Designing a minibinder for a Perkinsus BAG domain-containing protein

Target, the BAG domain-containing protein from Perkinsus: MSALSQETCGALEELDRQLADIEAEVRQVEGELDSGCLTPERAQHVLAQVEARLDKLQFRGIDEIETGNLHSGKETAKYARKELVRRAEQLSQKIESIFRHLHAAA

Starting binder: GLDRFKEKLKALQQRVDVVIKKAKEQGFSEEDMKELAEIKQGLAEIAEKVEKVPSDSEEADQLILQYAQLKHKTLFHELKL

Modelled complex:
């Protein structure tokens, strides 16, 4: 495997870990809302900051990964990047849905 | 670089324009309309600056964070419609 392919795979693995951390934090906020340990107002504040981290990860991390210049592992890297994009967009939609739910309950 | 960010920024500018139009039609308070105008101005400033900064710079990071804040504020007002 070329040095470029190894570097790209390493970057994708790091982005995967960061995205998984954000996904877990959103699940934790949902659990704390369900248990009454977190007020809706504090949840909105926390989720706004989580959304900012997600946007930065997407625009400065995931979107900057280049796969088209790889000789080995190109299709695997391409699918991994595409999956990260899909997960990030899905999480962004989930965060907005939580905001809408909190507002409707007020 | 920042091509997807610029696309999302343009979409948010359009979203804010729609929110402003509907808020005016529904008679939102002067305070709400002022806040919406400030959001619109902030997005215009981001759009101008994003063309001048390196994509891997701390400045680009700050523009993305400002965008996220304005997106959240836009949603807050949109939910009042």
């Amino acid at each position: 495997m070329s040095a470029l392919s190894q570097e790209t795979c390493g970057a994708l693995e790091e982005l995967d870990r960061q995205l998984a951390d954000i996904e877990a934090e959103v699940r934790q906020v949902e659990g704390e809302l369900d248990s009454g340990c977190l007020t809706p107002e504090r949840a909105q504040h926390v989720l706004a900051q989580v959304e900012a981290r997600l946007d930065k990860l997407q625009f400065r991390g995931i979107d900057e990964i280049e796969t088209g210049n790889l000789h080995s592992g190109k299709e695997t890297a391409k699918y991994a990047r595409k999956e990260l994009v899909r997960r990030a967009e899905q999480l962004s939609q989930k965060i907005e849905s939580i905001f809408r739910h909190l507002h409707a309950a007020a | 670089g920042l091509d997807r960010f610029k696309e999302k920024l343009k979409a948010l500018q359009q979203r804010v324009d729609v929110v402003i139009k509907k808020a005016k039609e529904q008679g939102f308070s002067e305070e709400d309309m002022k806040e919406l105008a400030e959001i619109k101005q902030g997005l215009a400033e981001i759009a101008e600056k994003v063309e001048k900064v390196p994509s891997d710079s701390e400045e680009a990071d700050q523009l993305i964070l400002q965008y996220a804040q304005l997106k959240h504020k836009t949603l807050f007002h949109e939910l009042k419609l």

All structures and outcomes here are computed predictions, and none has been tested in the laboratory.

1. The binder's Leu79, near the end of its third helix, rests against the target's Arg100 and His103 and makes a backbone hydrogen bond to His103. What does Leu79Asp do to the complex? Prediction: The modelled interface deteriorates, and Leu79 stays. The aspartate touches the same residues and forms a salt bridge with Arg100, but the backbone hydrogen bond goes. Farther away, the binder's His72 and Phe76 gain contacts while its Ile64 and Tyr67 lose some. The charge pair probably cannot make up for the loss of leucine's nonpolar surface.

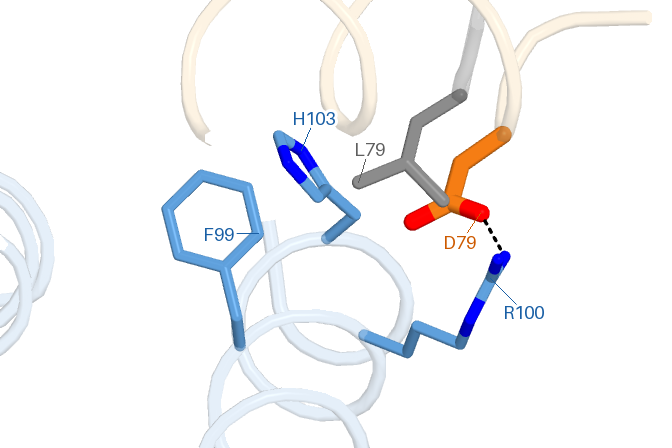
Leu79Asp is shown with the old side chain in gray, the new one in orange, and the target's Phe99, Arg100 and His103 in blue. Only one of the repeated predictions is pictured each time, with dashes for its possible hydrogen bonds; the description keeps to bonds found in a majority of the models.

2. In the binder's first helix, Arg4 forms a salt bridge with the target's Asp63, and in its third, Ala68 lies against the target's Ala52. How does Arg4Lys + Ala68Ser compare with the starting design? Prediction: The pair is predicted to stabilize the complex, and both substitutions are carried forward. Lys4 touches the target's Phe59 and Asp63 without the salt bridge. Ser68 keeps the Ala52 contact and adds a hydrogen bond to the target's Asp55. A small hydroxyl group could suit a snug site beside a carboxylate, but this mutant alone cannot say which substitution helps.

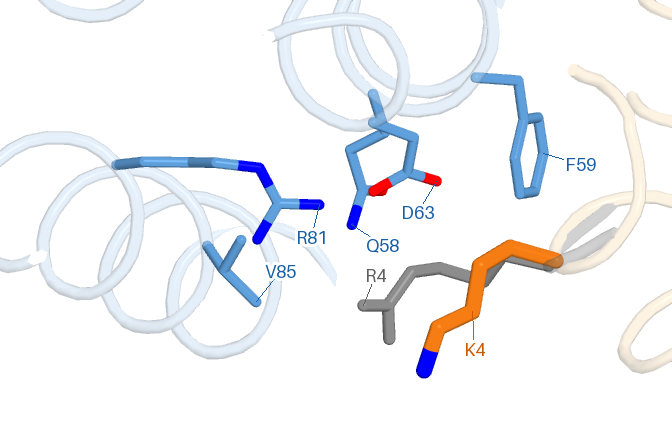
Arg4Lys is shown among the target's Gln58, Phe59, Asp63, Arg81 and Val85.

3. Lys80, near the binder's C-terminus, only grazes the target's His103. What follows from Lys80Asn? Prediction: The modelled interface improves, making this the best design so far. Asn80 forms a hydrogen bond with His103. Its short, neutral amide may suit the histidine better than a long, positively charged side chain does.

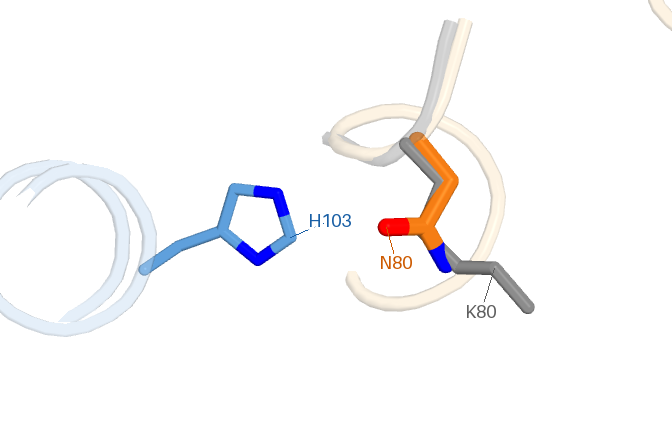
Lys80Asn is shown beside the target's His103.

4. The binder's Lys4 lies against the target's Phe59 and Asp63. What happens when Lys4Arg restores the original residue? Prediction: The modelled interface is essentially unchanged, so Lys4 remains. Arginine regains the salt bridge with Asp63 but gives up the Phe59 contact, and the binder's Lys8 pairs with the target's Glu89. Since either residue serves at position 4, the gain in mutant 2 more likely comes from Ser68.

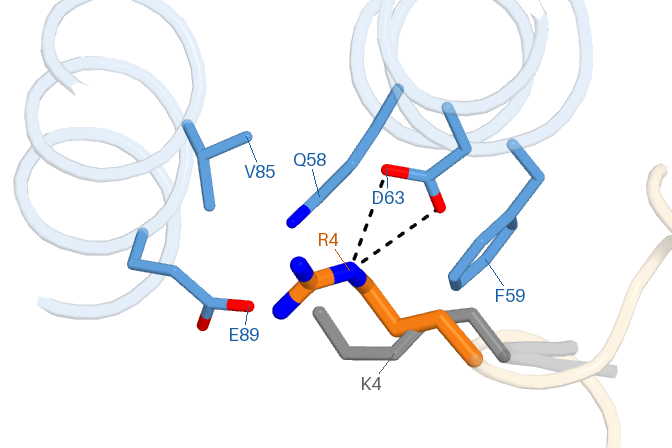
Lys4Arg is shown with the target's Gln58, Phe59, Asp63, Val85 and Glu89.

5. Ile64, in the binder's third helix, sits against the target's Asp55, Phe59 and Arg60. How does the complex respond to Ile64Trp? Prediction: This substitution is predicted to destabilize the complex severely, and it is dropped. Tryptophan still reaches Phe59 and Arg60 but loses Asp55. Both side chains are hydrophobic, so the likely problem is shape: a broad, rigid ring may not settle where a compact, branched side chain fits.

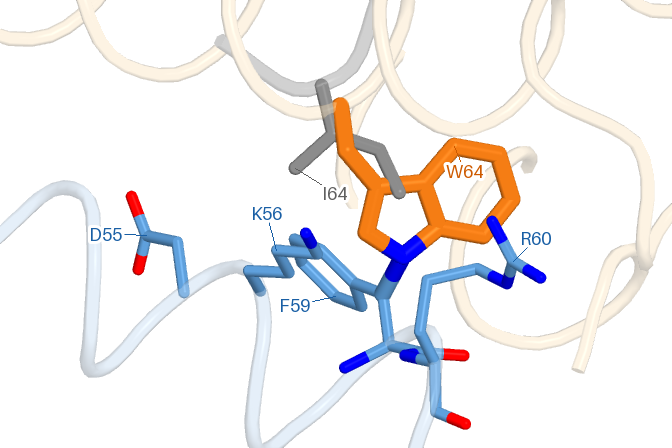
Ile64Trp is shown against the target's Asp55, Lys56, Phe59 and Arg60.

6. Ser55, in a binder loop, makes a backbone hydrogen bond to the target's Arg60, while the binder's Ser68 touches the target's Ala52 and hydrogen-bonds to its Asp55. What is the effect of Ser55Glu + Ser68Ala? Prediction: The modelled interface deteriorates sharply, and both serines stay. Glu55 keeps the backbone bond but forms no salt bridge with Arg60. Ala68 keeps the Ala52 contact and, lacking a hydroxyl, loses the bond to Asp55. That loss fits the earlier hint that Ser68 matters, although the glutamate may also do harm.

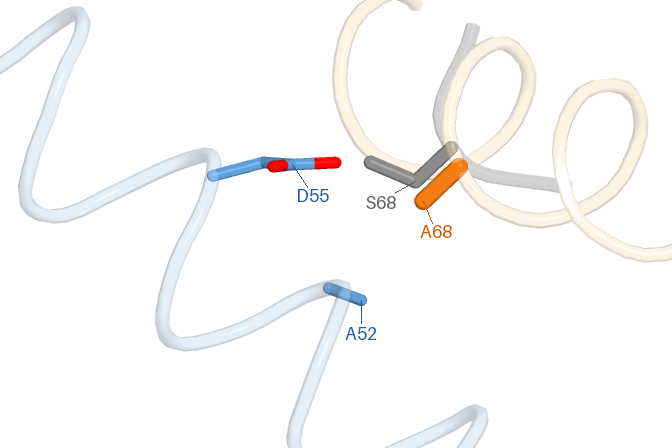
Ser68Ala is shown next to the target's Ala52 and Asp55.

7. Leu2, at the binder's N-terminal end, brushes the target's Phe59 and Arg60, and the binder's Leu79 lies against the target's Arg100 and His103. Where does Leu2Trp + Leu79Arg lead? Prediction: A large destabilization of the complex is predicted, and neither substitution is kept. Trp2 finds no lasting contact. Arg79 retains leucine's partners, reaches the target's Phe99 and hydrogen-bonds to His103, so its contacts do not explain the decline. Placing a positive charge beside Arg100 may be costly, but the effect cannot be separated from that of Trp2.

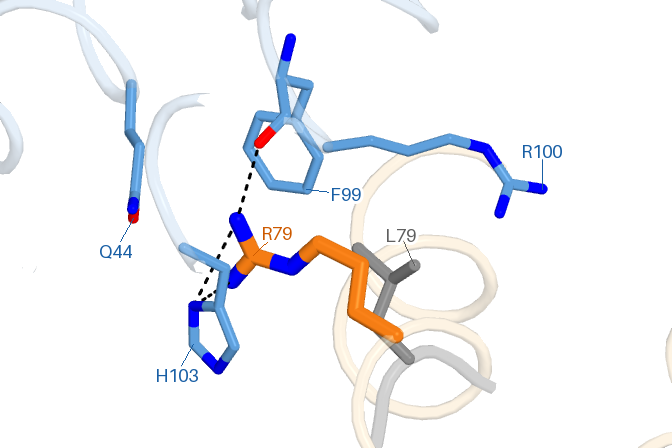
Leu79Arg is shown with the target's Gln44, Phe99, Arg100 and His103.

8. The binder's Leu79 still contacts the target's Arg100 and His103. How does Leu79Gln, which is polar but uncharged, fare there? Prediction: The modelled interface deteriorates greatly, so leucine is retained. Glutamine touches His103 but no longer Arg100. Acidic, basic and neutral polar replacements have now all appeared in poorer mutants. This suggests that the site favors a nonpolar side chain, which can lie along the histidine ring and the hydrocarbon part of the arginine.

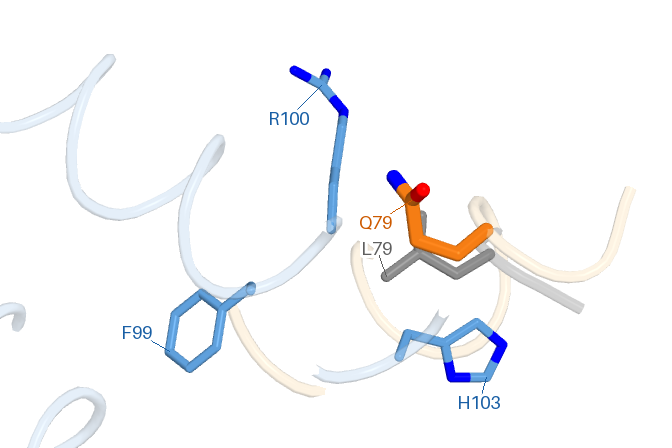
Leu79Gln is shown near the target's Phe99, Arg100 and His103.

9. One helical turn earlier, the binder's Leu75 rests on the target's Glu96 and Phe99. What does Leu75Arg bring about? Prediction: It is predicted to stabilize the complex, and the mutant becomes the best design so far. Arg75 preserves both contacts and forms salt bridges with the target's Glu51 and Glu96. The binder's Arg15 also no longer sits close to the like-charged Arg100 of the target. Arginine probably suits this site because its long stem takes over leucine's packing while its charged tip reaches the glutamates.

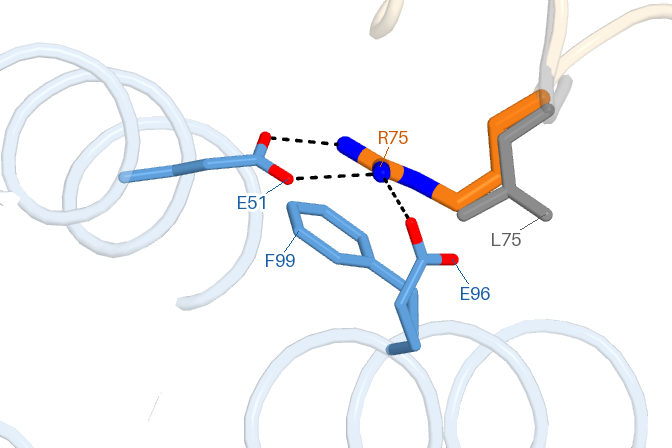
Leu75Arg is shown with the target's Glu51, Glu96 and Phe99.

10. In the best design so far, the binder's Lys4 touches the target's Phe59 and Asp63 and makes a backbone hydrogen bond to Asp63. What comes of Lys4Val? Prediction: The complex is predicted to be about as stable as before, and Lys4 is kept. Valine touches the same residues, and a backbone bond to Asp63 now comes from the binder's Asp3 instead. Position 4 apparently needs neither a positive charge nor a long side chain.

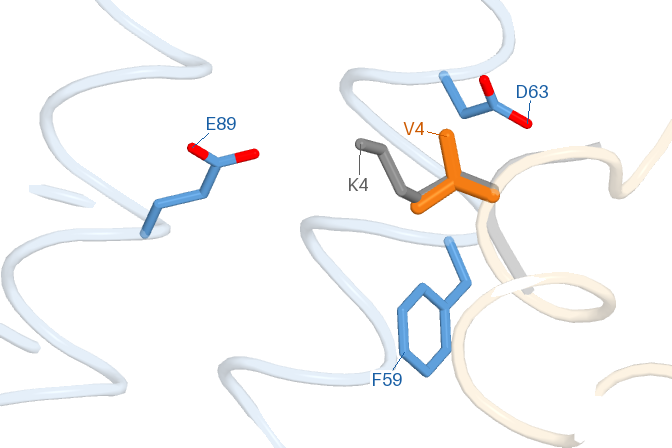
Lys4Val is shown beside the target's Phe59, Asp63 and Glu89.

11. Arg15, in the binder's first helix, forms a salt bridge with the target's Glu96, and the binder's Ile64 contacts the target's Asp55, Lys56, Phe59 and Arg60. How does Arg15Lys + Ile64Val perform? Prediction: The modelled interface holds about level, and the pair is not adopted. Lys15 makes no persistent contact, while Val64 keeps all of isoleucine's partners except Lys56. The binder's Lys4, Asp61 and Arg75 also shed contacts. Unless the substitutions offset each other, the Arg15 bridge seems dispensable here, and position 64 seems to accept a smaller branched residue far more readily than tryptophan.

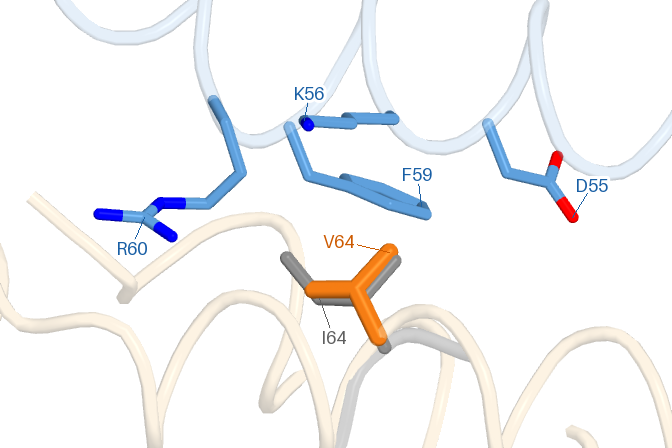
Ile64Val is shown against the target's Asp55, Lys56, Phe59 and Arg60.

12. The binder's Asn80, hydrogen-bonded to the target's His103 when first introduced, only skims it in the best design so far. What does Asn80Arg do? Prediction: No appreciable change in the stability of the complex is predicted, so Asn80 stays. Arginine is just as loosely in touch with His103. Nearby, the binder's Leu79 gains contact with the target's Phe99, and its Arg75 fits less closely against the target's Glu96. Because a long, positive side chain is tolerated, length and charge alone are unlikely to explain the gain from replacing lysine in mutant 3.

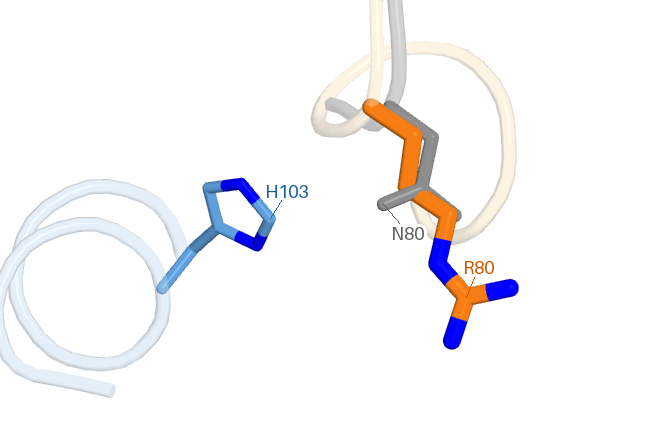
Asn80Arg is shown beside the target's His103.

13. With the binder's Asn80 still in light contact with the target's His103, what results from Asn80Thr? Prediction: The modelled interface neither improves nor deteriorates noticeably, and asparagine remains. Threonine also just brushes His103, and the binder's Leu79 again reaches the target's Phe99. Position 80 appears to lie at the rim of the interface, where quite different side chains serve. The contacts leave lysine's earlier disadvantage unexplained.

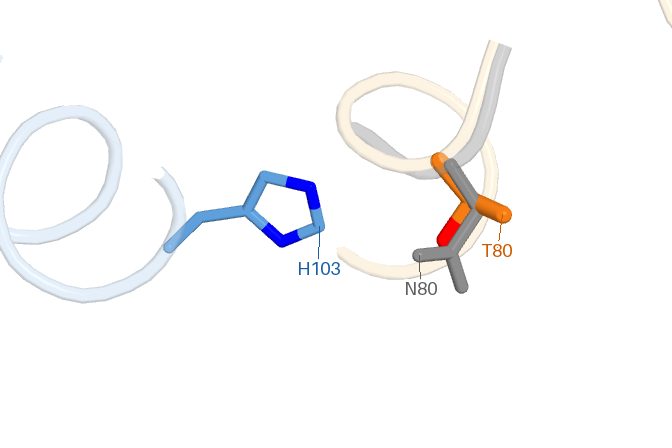
Asn80Thr is shown next to the target's His103.

14. The binder's Arg75 forms salt bridges with the target's Glu51 and Glu96 and lies along Glu96 and Phe99. How does Arg75Gln affect the complex? Prediction: It is predicted to destabilize the complex strongly, and Arg75 is retained. Glutamine touches only Glu96, losing the salt bridges and the Phe99 contact, and the binder's Lys4 comes away from the target's Phe59. A shorter, neutral side chain probably can neither balance the glutamates' charge nor cover the aromatic ring.

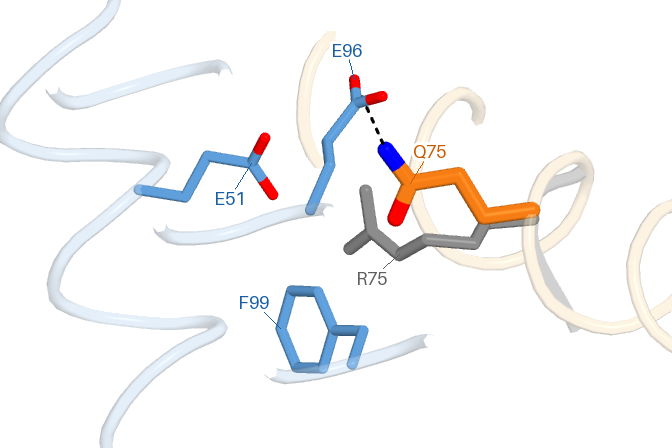
Arg75Gln is shown with the target's Glu51, Glu96 and Phe99.

15. The binder's Lys4 contacts the target's Phe59 and Asp63, with a backbone bond to the latter, and the binder's Asn80 grazes the target's His103. What happens with Lys4Arg + Asn80Arg? Prediction: The modelled interface is much the same, and the best design so far stands. Arg4 keeps both partners, trades the backbone bond for a salt bridge with Asp63 and reaches the target's Val85, while Arg80 stays marginal. The binder's Leu79 gains the target's Phe99, but its Asp61 and Ile64 lose the target's Lys56. Each substitution made little difference alone, and combining them reveals no hidden benefit.

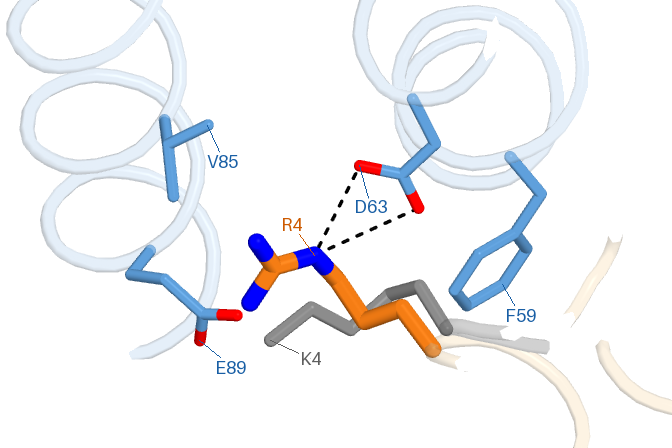
Lys4Arg is shown among the target's Phe59, Asp63, Val85 and Glu89.

16. The binder's Arg75 still links the target's Glu51 and Glu96 while resting on its Phe99. What is the outcome of Arg75Asn? Prediction: The modelled interface deteriorates steeply, so arginine stays. Asparagine offers only a hydrogen bond to Glu96, and the binder's Arg15 loses its own salt bridge with that residue. As with glutamine, a polar group seems a poor substitute for arginine's combination of reach, nonpolar stem and charge.

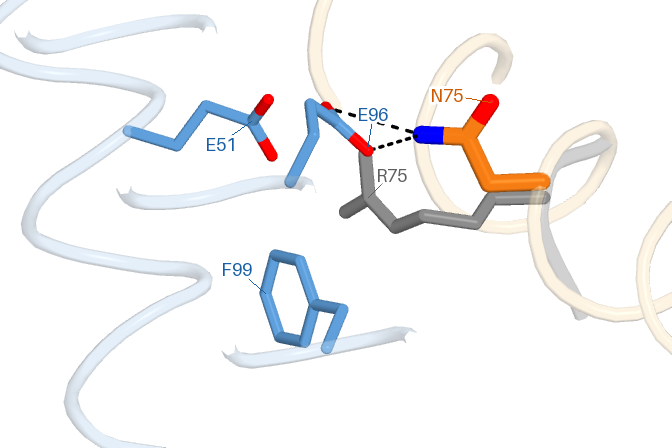
Arg75Asn is shown near the target's Glu51, Glu96 and Phe99.

The best design overall is mutant 9, which carries Arg4Lys + Ala68Ser + Leu75Arg + Lys80Asn. Its modelled interface is greatly improved over the starting one, and it is predicted with confidence.

Final binder: GLDKFKEKLKALQQRVDVVIKKAKEQGFSEEDMKELAEIKQGLAEIAEKVEKVPSDSEEADQLILQYSQLKHKTRFHELNL

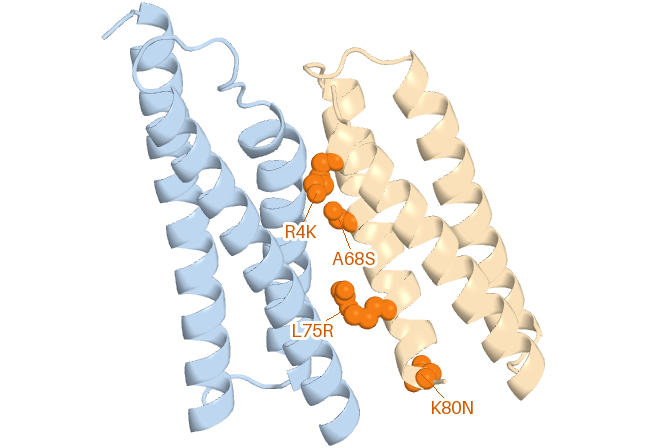
The whole final complex is shown with the target in pale blue, the binder in pale orange, and the side chains that differ from the start as orange spheres.

Against this target, the predictions favor a binder whose third helix carries most of the interface. They favor arginine at binder position 75, spanning the target's Glu51 and Glu96 over Phe99, and leucine at 79, against the target's Arg100 and His103. Binder position 64 suits a compact, branched hydrophobic residue beside the target's Phe59. Position 68 probably suits serine for its bond to the target's Asp55, although that substitution was never made alone.

Other contacts persist in the final model but were not varied. The binder's Phe5, Lys8 and Tyr67 gather around the target's Phe59, and the binder's His72 meets the target's Ala48 and Phe99. The binder's Asp61 pairs with the target's Lys56 and Arg60, and the binder's Lys71 with the target's Glu51 and Asp55.

The edges are more forgiving: binder position 4 accepts lysine, arginine or valine, and position 80 accepts asparagine, arginine or threonine, though lysine fares worse than asparagine. The predictions argue against a bulky ring at 64, a neutral amide at 75, and polar or charged residues at 79, even when these add a salt bridge or hydrogen bond.